The target is the starvation-inducible DNA-binding protein from Solirubrobacterales.

Target sequence: MSTLSTDHHPTLRHADREAIGVELQAVLAILTDLALTGKHAHWNVQGPSFRALHLQLDELVDAWREAADTVAERAVALGHAPDGRIATIADQTPLPVLEAGPQLDRELLVALTRILTEAIGAIRERMDRLEDVDTVTADLLHGVVATLEEQTWMIRAQTA

Starting minibinder sequence: MGRYGEALARYLRELLREYGGPNLGLSRAEIRRVVKKEVPDFDPKDPEDRREAYDDYEEARERVKEAARAAERRR

Predicted structure:
Amino acid sequence: MSTLSTDHHPTLRHADREAIGVELQAVLAILTDLALTGKHAHWNVQGPSFRALHLQLDELVDAWREAADTVAERAVALGHAPDGRIATIADQTPLPVLEAGPQLDRELLVALTRILTEAIGAIRERMDRLEDVDTVTADLLHGVVATLEEQTWMIRAQTA
Amino acid sequence: MGRYGEALARYLRELLREYGGPNLGLSRAEIRRVVKKEVPDFDPKDPEDRREAYDDYEEARERVKEAARAAERRR
């Protein structure tokens, strides 16, 4: 039985596609974790900023799910099978973890700022490695990072 | 505490000092990173080392949280 991953890509070598796949899987784990974390926060937030955060978090989750889909489908396009299973995501994500139970809004904003900052740093590290390998994939990650940085600014602005 | 507990407790106390409570949880990847940095013999690919590190994390987390609650009660 022949494999699907042969060196067919017109401009990318097999070893480069493998390296890109590893980086994209790591980003997928981060974005999937963000989406789950965002829903957890959305359900559990309490306090004076409840309505603003409750609604904002659902919009953020939608954006993070869309980014995850973009990253996973890029991996597929390069011949890599992305792994979205919960056990894999839980093992791979580098992000801090919210406590179980109710989340007081001011404390949640601090935690979300930290979590997003960690996500941005982790994705930038992988994006930087891809700049010299595949500018098309790096460009996708530039968009993801820019969006996350804008979202972080909007979250951090609420901690004042 | 177990083999990895003091390294994890030190890291958690740094987080508490920098960010405050209560959200000091670590992902499994964070746990492995912290332990590997401080305990070079730790093998992050060995299932038994991993399990021990995760168990030690839970104990360290509880110790740090209890110490923080005790400090609050004395104010």

All structures and binding outcomes described here are computed predictions, not experimental measurements.

## Mutant 1: position 70

The starting design is the first template, and this mutant has glutamate in place of Ala70, a residue in the binder's third helix with no lasting target contact.

It ranks about the same and is not kept. The glutamate also fails to engage the target, which probably explains why the added charge matters little.

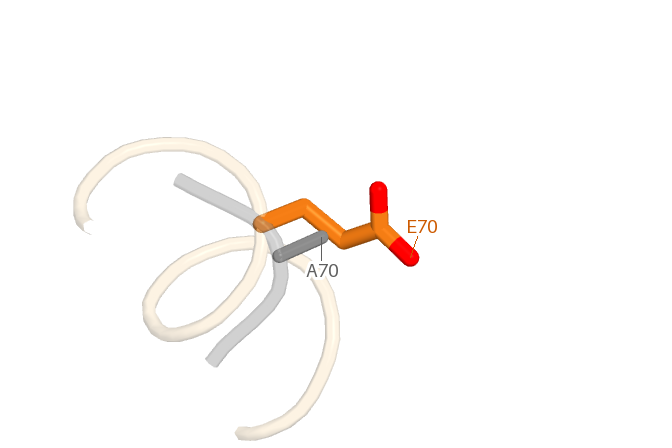
Glutamate (orange) in place of binder Ala70 (gray), with no target residue (blue in other close-ups) near enough to draw. These views use one predicted model apiece and draw its polar contacts as dashes; a bond that most other predictions lack is treated as absent in the text.

## Mutant 2: positions 19, 28 and 61

The binder takes leucine in place of Tyr19, asparagine in place of Arg28 and lysine in place of Arg61. Tyr19 rests against target Arg114, Arg28 grazes target Ala90, and Arg61 forms a salt bridge with target Glu99.

The combination ranks worse. Each new residue keeps its predecessor's contact, but binder Asn23 loses its hold on target Leu98 and Gln103. The cost may therefore be indirect, and cannot be assigned to one substitution.

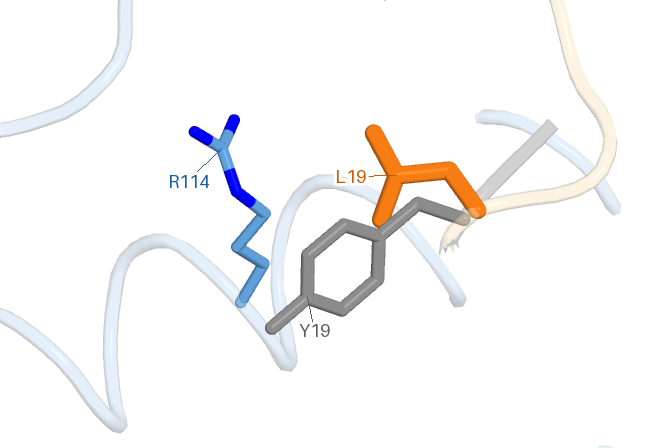
Leucine in place of binder Tyr19, beside target Arg114.

## Mutant 3: positions 24, 27 and 32

Here arginine stands in place of Leu24, alanine in place of Ser27 and methionine in place of Arg32. In the template, Leu24 brushes target Glu99, Ser27 hydrogen-bonds to the target backbone at Thr93 and Leu95, and Arg32 holds target Asp91 by a salt bridge and a hydrogen bond.

This mutant ranks far worse, and cannot be placed reliably on the target. Alanine lacks serine's hydroxyl and methionine lacks arginine's charge, so lost polar anchors are a plausible cause, as is the new charge at position 24.

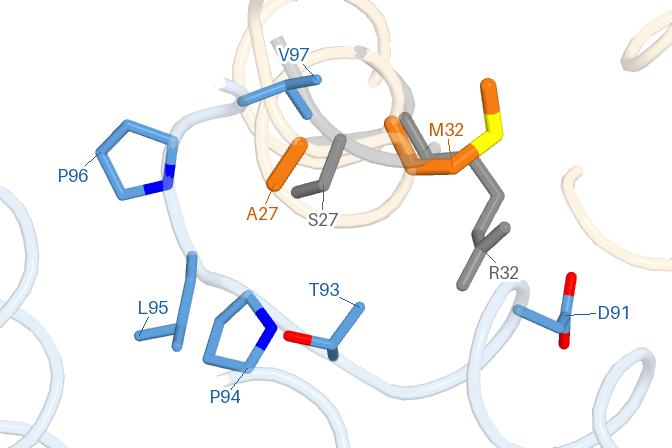
Alanine in place of binder Ser27 and methionine in place of Arg32, overlaid on the template's pose near target Asp91, Thr93 and Leu95.

## Mutant 4: position 22

The only substitution is glutamate in place of Pro22, a binder loop residue that lies against target Glu107.

The result ranks worse. Glu22 only skims target Glu99 and Glu107. An acid is probably unwelcome between these acids, and removing proline's ring may also loosen the loop.

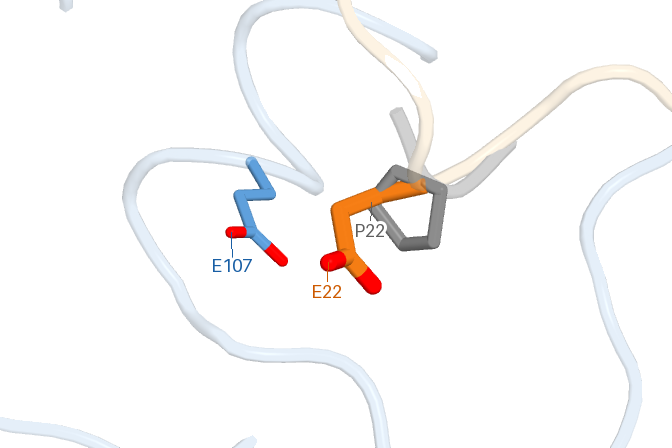
Glutamate in place of binder Pro22, beside target Glu107.

## Mutant 5: position 25

The same binder loop receives aspartate in place of Gly25, whose backbone hydrogen-bonds to that of target Val97.

It ranks far worse, with no dependable binding arrangement predicted. Glycine fits tight spaces and adopts backbone angles that other residues find costly, so a side chain here may hinder the close approach of the two backbones.

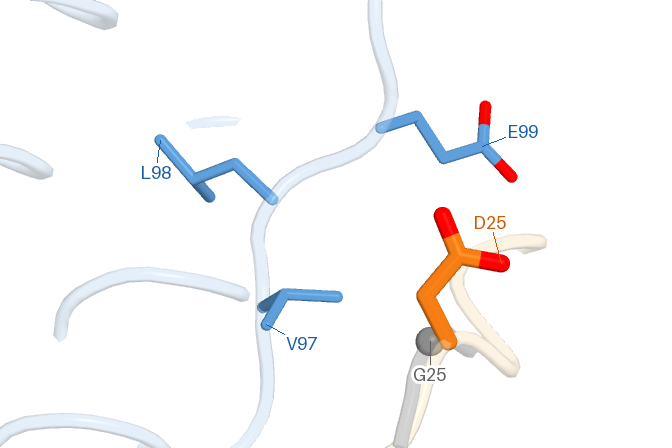
Aspartate in place of binder Gly25, with target Val97, Leu98 and Glu99.

## Mutant 6: positions 15, 29 and 32

This mutant carries tyrosine in place of Leu15, phenylalanine in place of Ala29 and lysine in place of Arg32. Leu15 leans on target Arg114, Ala29 lightly touches the target from Asp91 to Pro94, and Arg32 pairs with target Asp91.

Together they rank worse. Phe29 settles against target Gln92 through Pro94, but Tyr15 leaves target Arg114, and Lys32 keeps the salt bridge without the hydrogen bond. The binder loop also rearranges its contacts, with Pro22 leaving target Glu107. The losses apparently outweigh the gains.

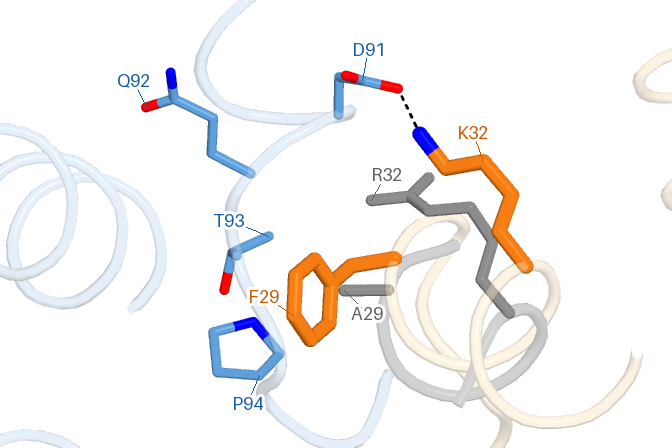
Phenylalanine in place of binder Ala29 and lysine in place of Arg32, along target Asp91 to Pro94.

## Mutant 7: positions 15, 23 and 32

The binder has glutamine in place of Leu15, valine in place of Asn23 and methionine in place of Arg32. Leu15 and Arg32 meet target Arg114 and Asp91, respectively. Asn23 sits against target Leu98 and Ala111 and hydrogen-bonds to target Gln103 and the Glu99 backbone.

The ranking is essentially unchanged, and the template stays. Gln15 hydrogen-bonds to target Arg114, while Val23 and Met32 make little or no contact. The binder shifts, losing salt bridges to target Asp91 and Arg114 but bringing its Leu24 onto target Pro96 and Leu98. This nonpolar packing may offset the polar losses.

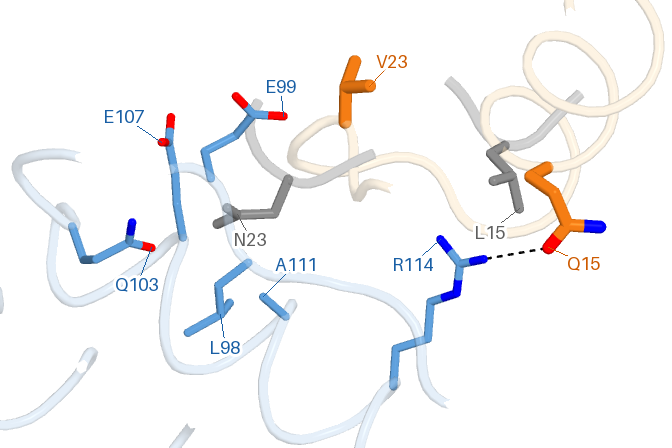
Valine in place of binder Asn23 and glutamine in place of Leu15, with target residues including Leu98, Gln103 and Arg114.

## Mutant 8: positions 25, 29 and 50

The substitutions are glutamine in place of Gly25, serine in place of Ala29 and tyrosine in place of Arg50. Gly25 pairs with the backbone of target Val97, Ala29 skims target Asp91 to Pro94, and Arg50 forms a salt bridge with target Asp91.

The mutant ranks far worse, and its position on the target is uncertain. Losing glycine is the leading suspect, given mutant 5, though removing the charge of Arg50 may contribute.

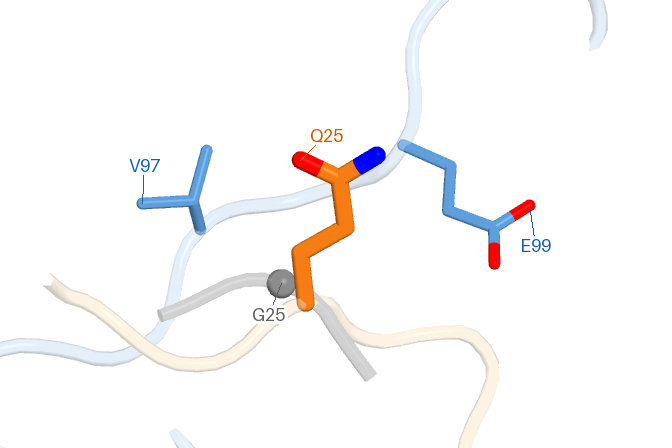
Glutamine in place of binder Gly25, near target Val97 and Glu99.

## Mutant 9: positions 25, 54 and 61

Aspartate in place of Gly25 now comes with phenylalanine in place of Tyr54 and glutamate in place of Arg61. The old binder residues respectively bond to target Val97, graze target Asp91 and pair with target Glu99.

Against the template, this ranks far worse. Asp25 retains the backbone hydrogen bond, so that bond does not strictly require glycine, and Phe54 makes no lasting contact. Both Asp25 and Glu61 put negative charge near target Glu99, and repulsion probably outweighs new packing by binder Leu24.

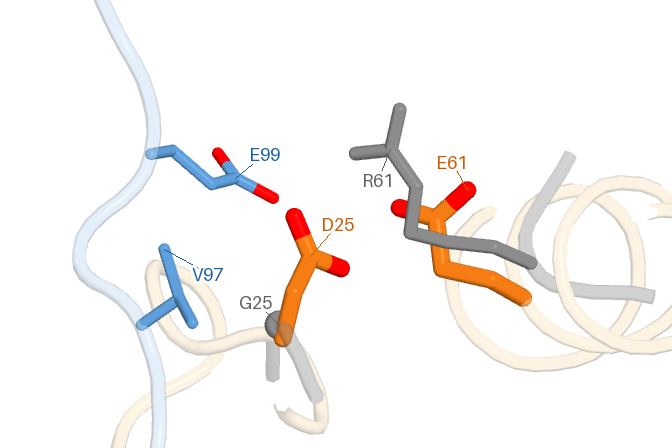
Aspartate in place of binder Gly25 and glutamate in place of Arg61, with target Val97 and Glu99.

## Mutant 10: position 23

The binder loop takes leucine in place of Asn23, which contacts target Leu98 and Ala111 and hydrogen-bonds to target Glu99 and Gln103.

This mutant ranks better and becomes the template. Leu23 itself merely brushes target Glu99, but neighboring Leu24 now nestles against target Pro96, Val97 and Leu98. Some contacts disappear, including those of binder Leu15 and Glu30 with target Arg114. The likely gain is that releasing the asparagine's bonds lets Leu24 seat on a hydrophobic patch: a substitution can act through its neighbor.

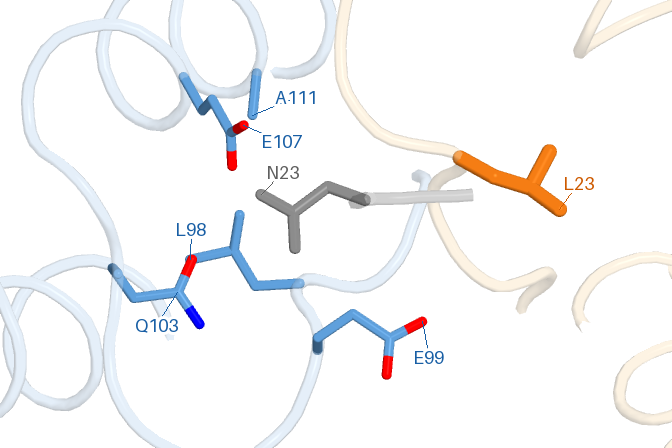
Leucine in place of binder Asn23, with target Leu98, Glu99, Gln103, Glu107 and Ala111.

## Mutant 11: position 58

The template, now carrying Leu23, receives arginine in place of Glu58, a third-helix residue without a persistent target contact.

The two rank about level, so the substitution is dropped. Arg58 finds no partner either, suggesting that even a charge reversal matters little at this position.

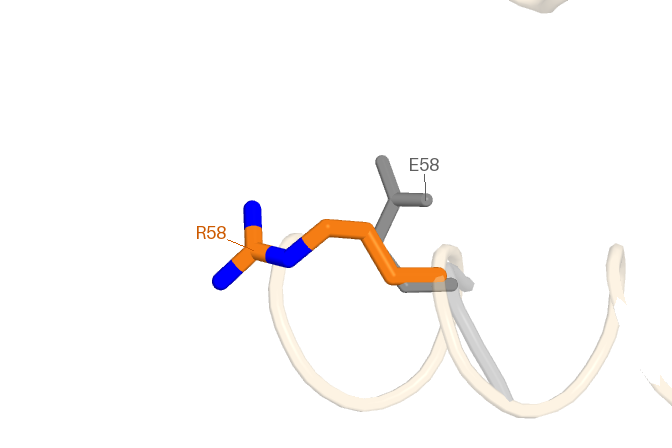
Arginine in place of binder Glu58, with no target residue close enough to show.

## Mutant 12: positions 19, 22 and 25

This binder has leucine in place of Tyr19, glutamine in place of Pro22 and aspartate in place of Gly25. The original residues meet target Arg114, Glu107 and Val97, respectively.

It ranks worse. Gln22 and Asp25 preserve the old contacts, while Leu19 only grazes target Val110 and Arg114. Despite new contacts elsewhere, binder Leu24 loses its packing against target Ala111, Arg114 and Ile115. That partial unseating may explain the decline, though the substitution responsible is not isolated.

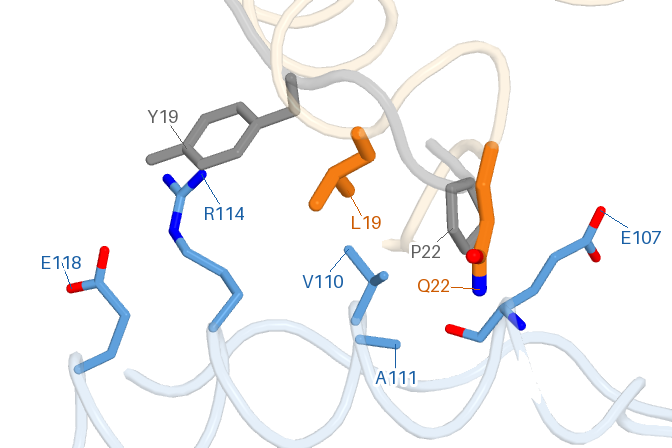
Glutamine in place of binder Pro22 and leucine in place of Tyr19, with target residues including Glu107, Val110 and Arg114.

## Mutant 13: positions 24, 25 and 29

Here the binder carries valine in place of Leu24, tryptophan in place of Gly25 and glycine in place of Ala29. Leu24 lies between the target's Pro96 to Leu98 loop and its helical Ala111, Arg114 and Ile115. Gly25 bonds to target Val97, and Ala29 skims target Asp91 to Pro94.

The trio ranks far worse and yields no trustworthy model of the complex. Valine may be too short to fill leucine's site, tryptophan may crowd the backbone pairing, and glycine may destabilize the binder's second helix.

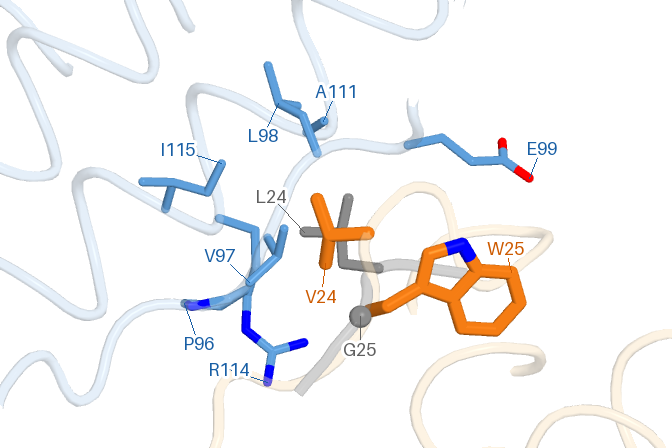
Valine in place of binder Leu24 and tryptophan in place of Gly25, near target Pro96 to Glu99, Ala111, Arg114 and Ile115.

## Mutant 14: positions 15, 61 and 65

The substitutions are valine in place of Leu15, tyrosine in place of Arg61 and arginine in place of Lys65. In this template Leu15 has no stable contact, while Arg61 and Lys65 both form salt bridges with target Glu99.

The mutant ranks better, and all three substitutions pass into the template. Tyr61 hydrogen-bonds to target Glu99, Arg65 keeps the salt bridge, and Val15 brushes target Arg114. Binder Glu30 also gains contact with target Pro94. An arginine and a neutral donor may suit Glu99 better than two neighboring positive charges, but the credit cannot be divided.

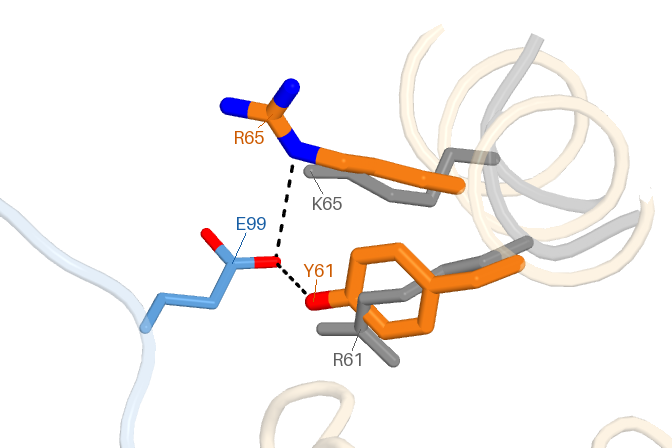
Tyrosine in place of binder Arg61 and arginine in place of Lys65, beside target Glu99.

## Mutant 15: positions 21, 37 and 51

The binder takes isoleucine in place of Gly21, glutamate in place of Lys37 and alanine in place of Arg51. Gly21 lightly touches target Val110, and the others have no regular target partner.

This set ranks better and is carried forward. Ile21 only grazes target Glu107, and Glu37 and Ala51 stay unengaged. Binder Arg69 gains a salt bridge with target Glu107, which may help, but other contacts lapse, including the hydrogen bond from Tyr61 to target Glu99. The contacts do not clearly explain the improvement.

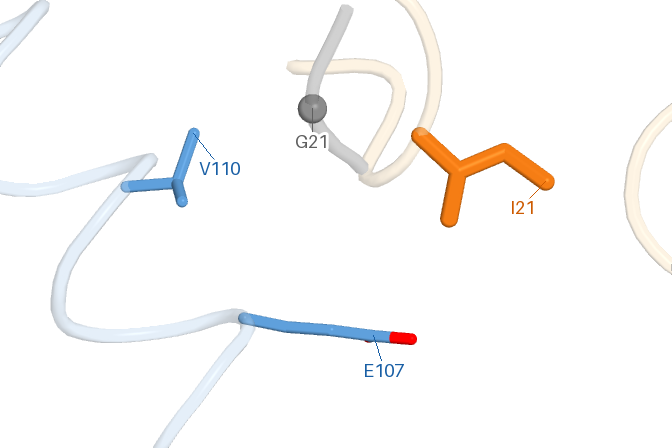
Isoleucine in place of binder Gly21, near target Glu107 and Val110.

## Mutant 16: positions 24, 61 and 69

This mutant has tryptophan in place of Leu24, valine in place of Tyr61 and glycine in place of Arg69. Leu24 occupies the target's hydrophobic patch, Tyr61 now just brushes target Glu99, and Arg69 forms salt bridges with target Glu99 and Glu107.

It ranks far worse. Trp24 reaches target Pro96, Ala111 and Arg114 but misses Val97, Leu98 and Ile115, while binder Val61 and Gly69 hold nothing. An oversized ring and lost charge pairing probably share the blame.

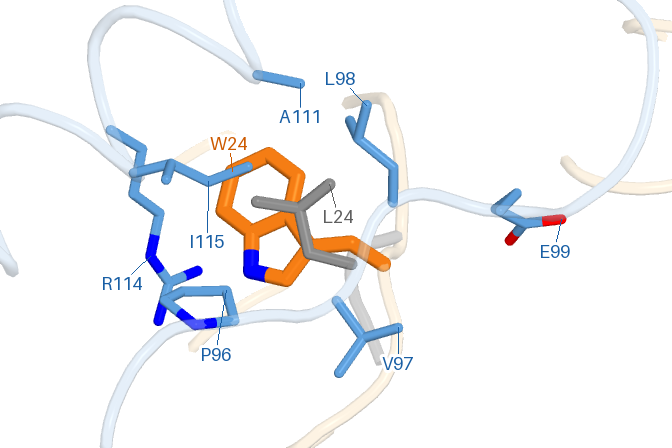
Tryptophan in place of binder Leu24, with target Pro96 to Glu99, Ala111, Arg114 and Ile115.

## What the target wants from a binder

The best design is mutant 15, which ranks far better than the start and has a confidently predicted interface. It carries Val15, Ile21, Leu23, Glu37, Ala51, Tyr61 and Arg65.

Final sequence: MGRYGEALARYLREVLREYGIPLLGLSRAEIRRVVKEEVPDFDPKDPEDRAEAYDDYEEAYERVREAARAAERRR

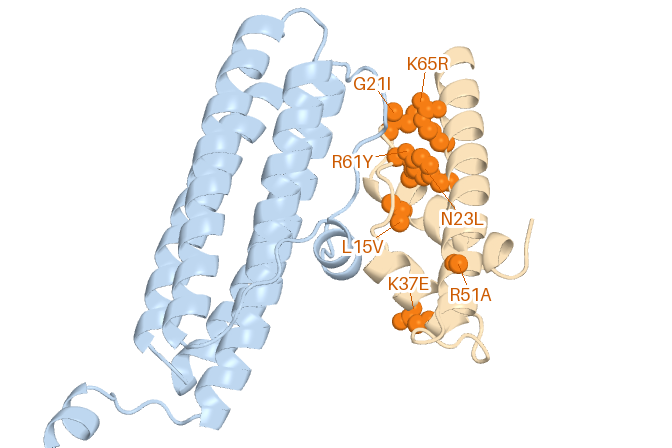
The final complex, with the target pale blue, the binder pale orange and side chains that differ from the start as orange spheres.

The predictions favor a binder loop that seats Leu24 between target Pro96 to Leu98 and target Ala111, Arg114 and Ile115, with Gly25 pairing against the backbone of target Val97. Leucine is preferred to asparagine at binder position 23, apparently because it permits this fit. Nearby, binder Pro22 rests on target Glu107 and the aromatic Tyr19 on target Arg114.

Around that core, the favored contacts are polar. Binder Ser27 hydrogen-bonds to the backbone of target Thr93, and arginines meet the target's acids: binder Arg32 and Arg50 at Asp91, Arg65 at Glu99, and Arg69 at Glu99 and Glu107. Binder Glu72 remains close to the like charge of target Glu107, a possible weakness that no mutant tests.

The predictions argue most consistently against replacing binder Gly25, since every mutant that does so ranks worse or far worse. They also disfavor new acids near target Glu99 and Glu107, and smaller, bulkier or charged replacements for binder Leu24, although those replacements appear only alongside other substitutions.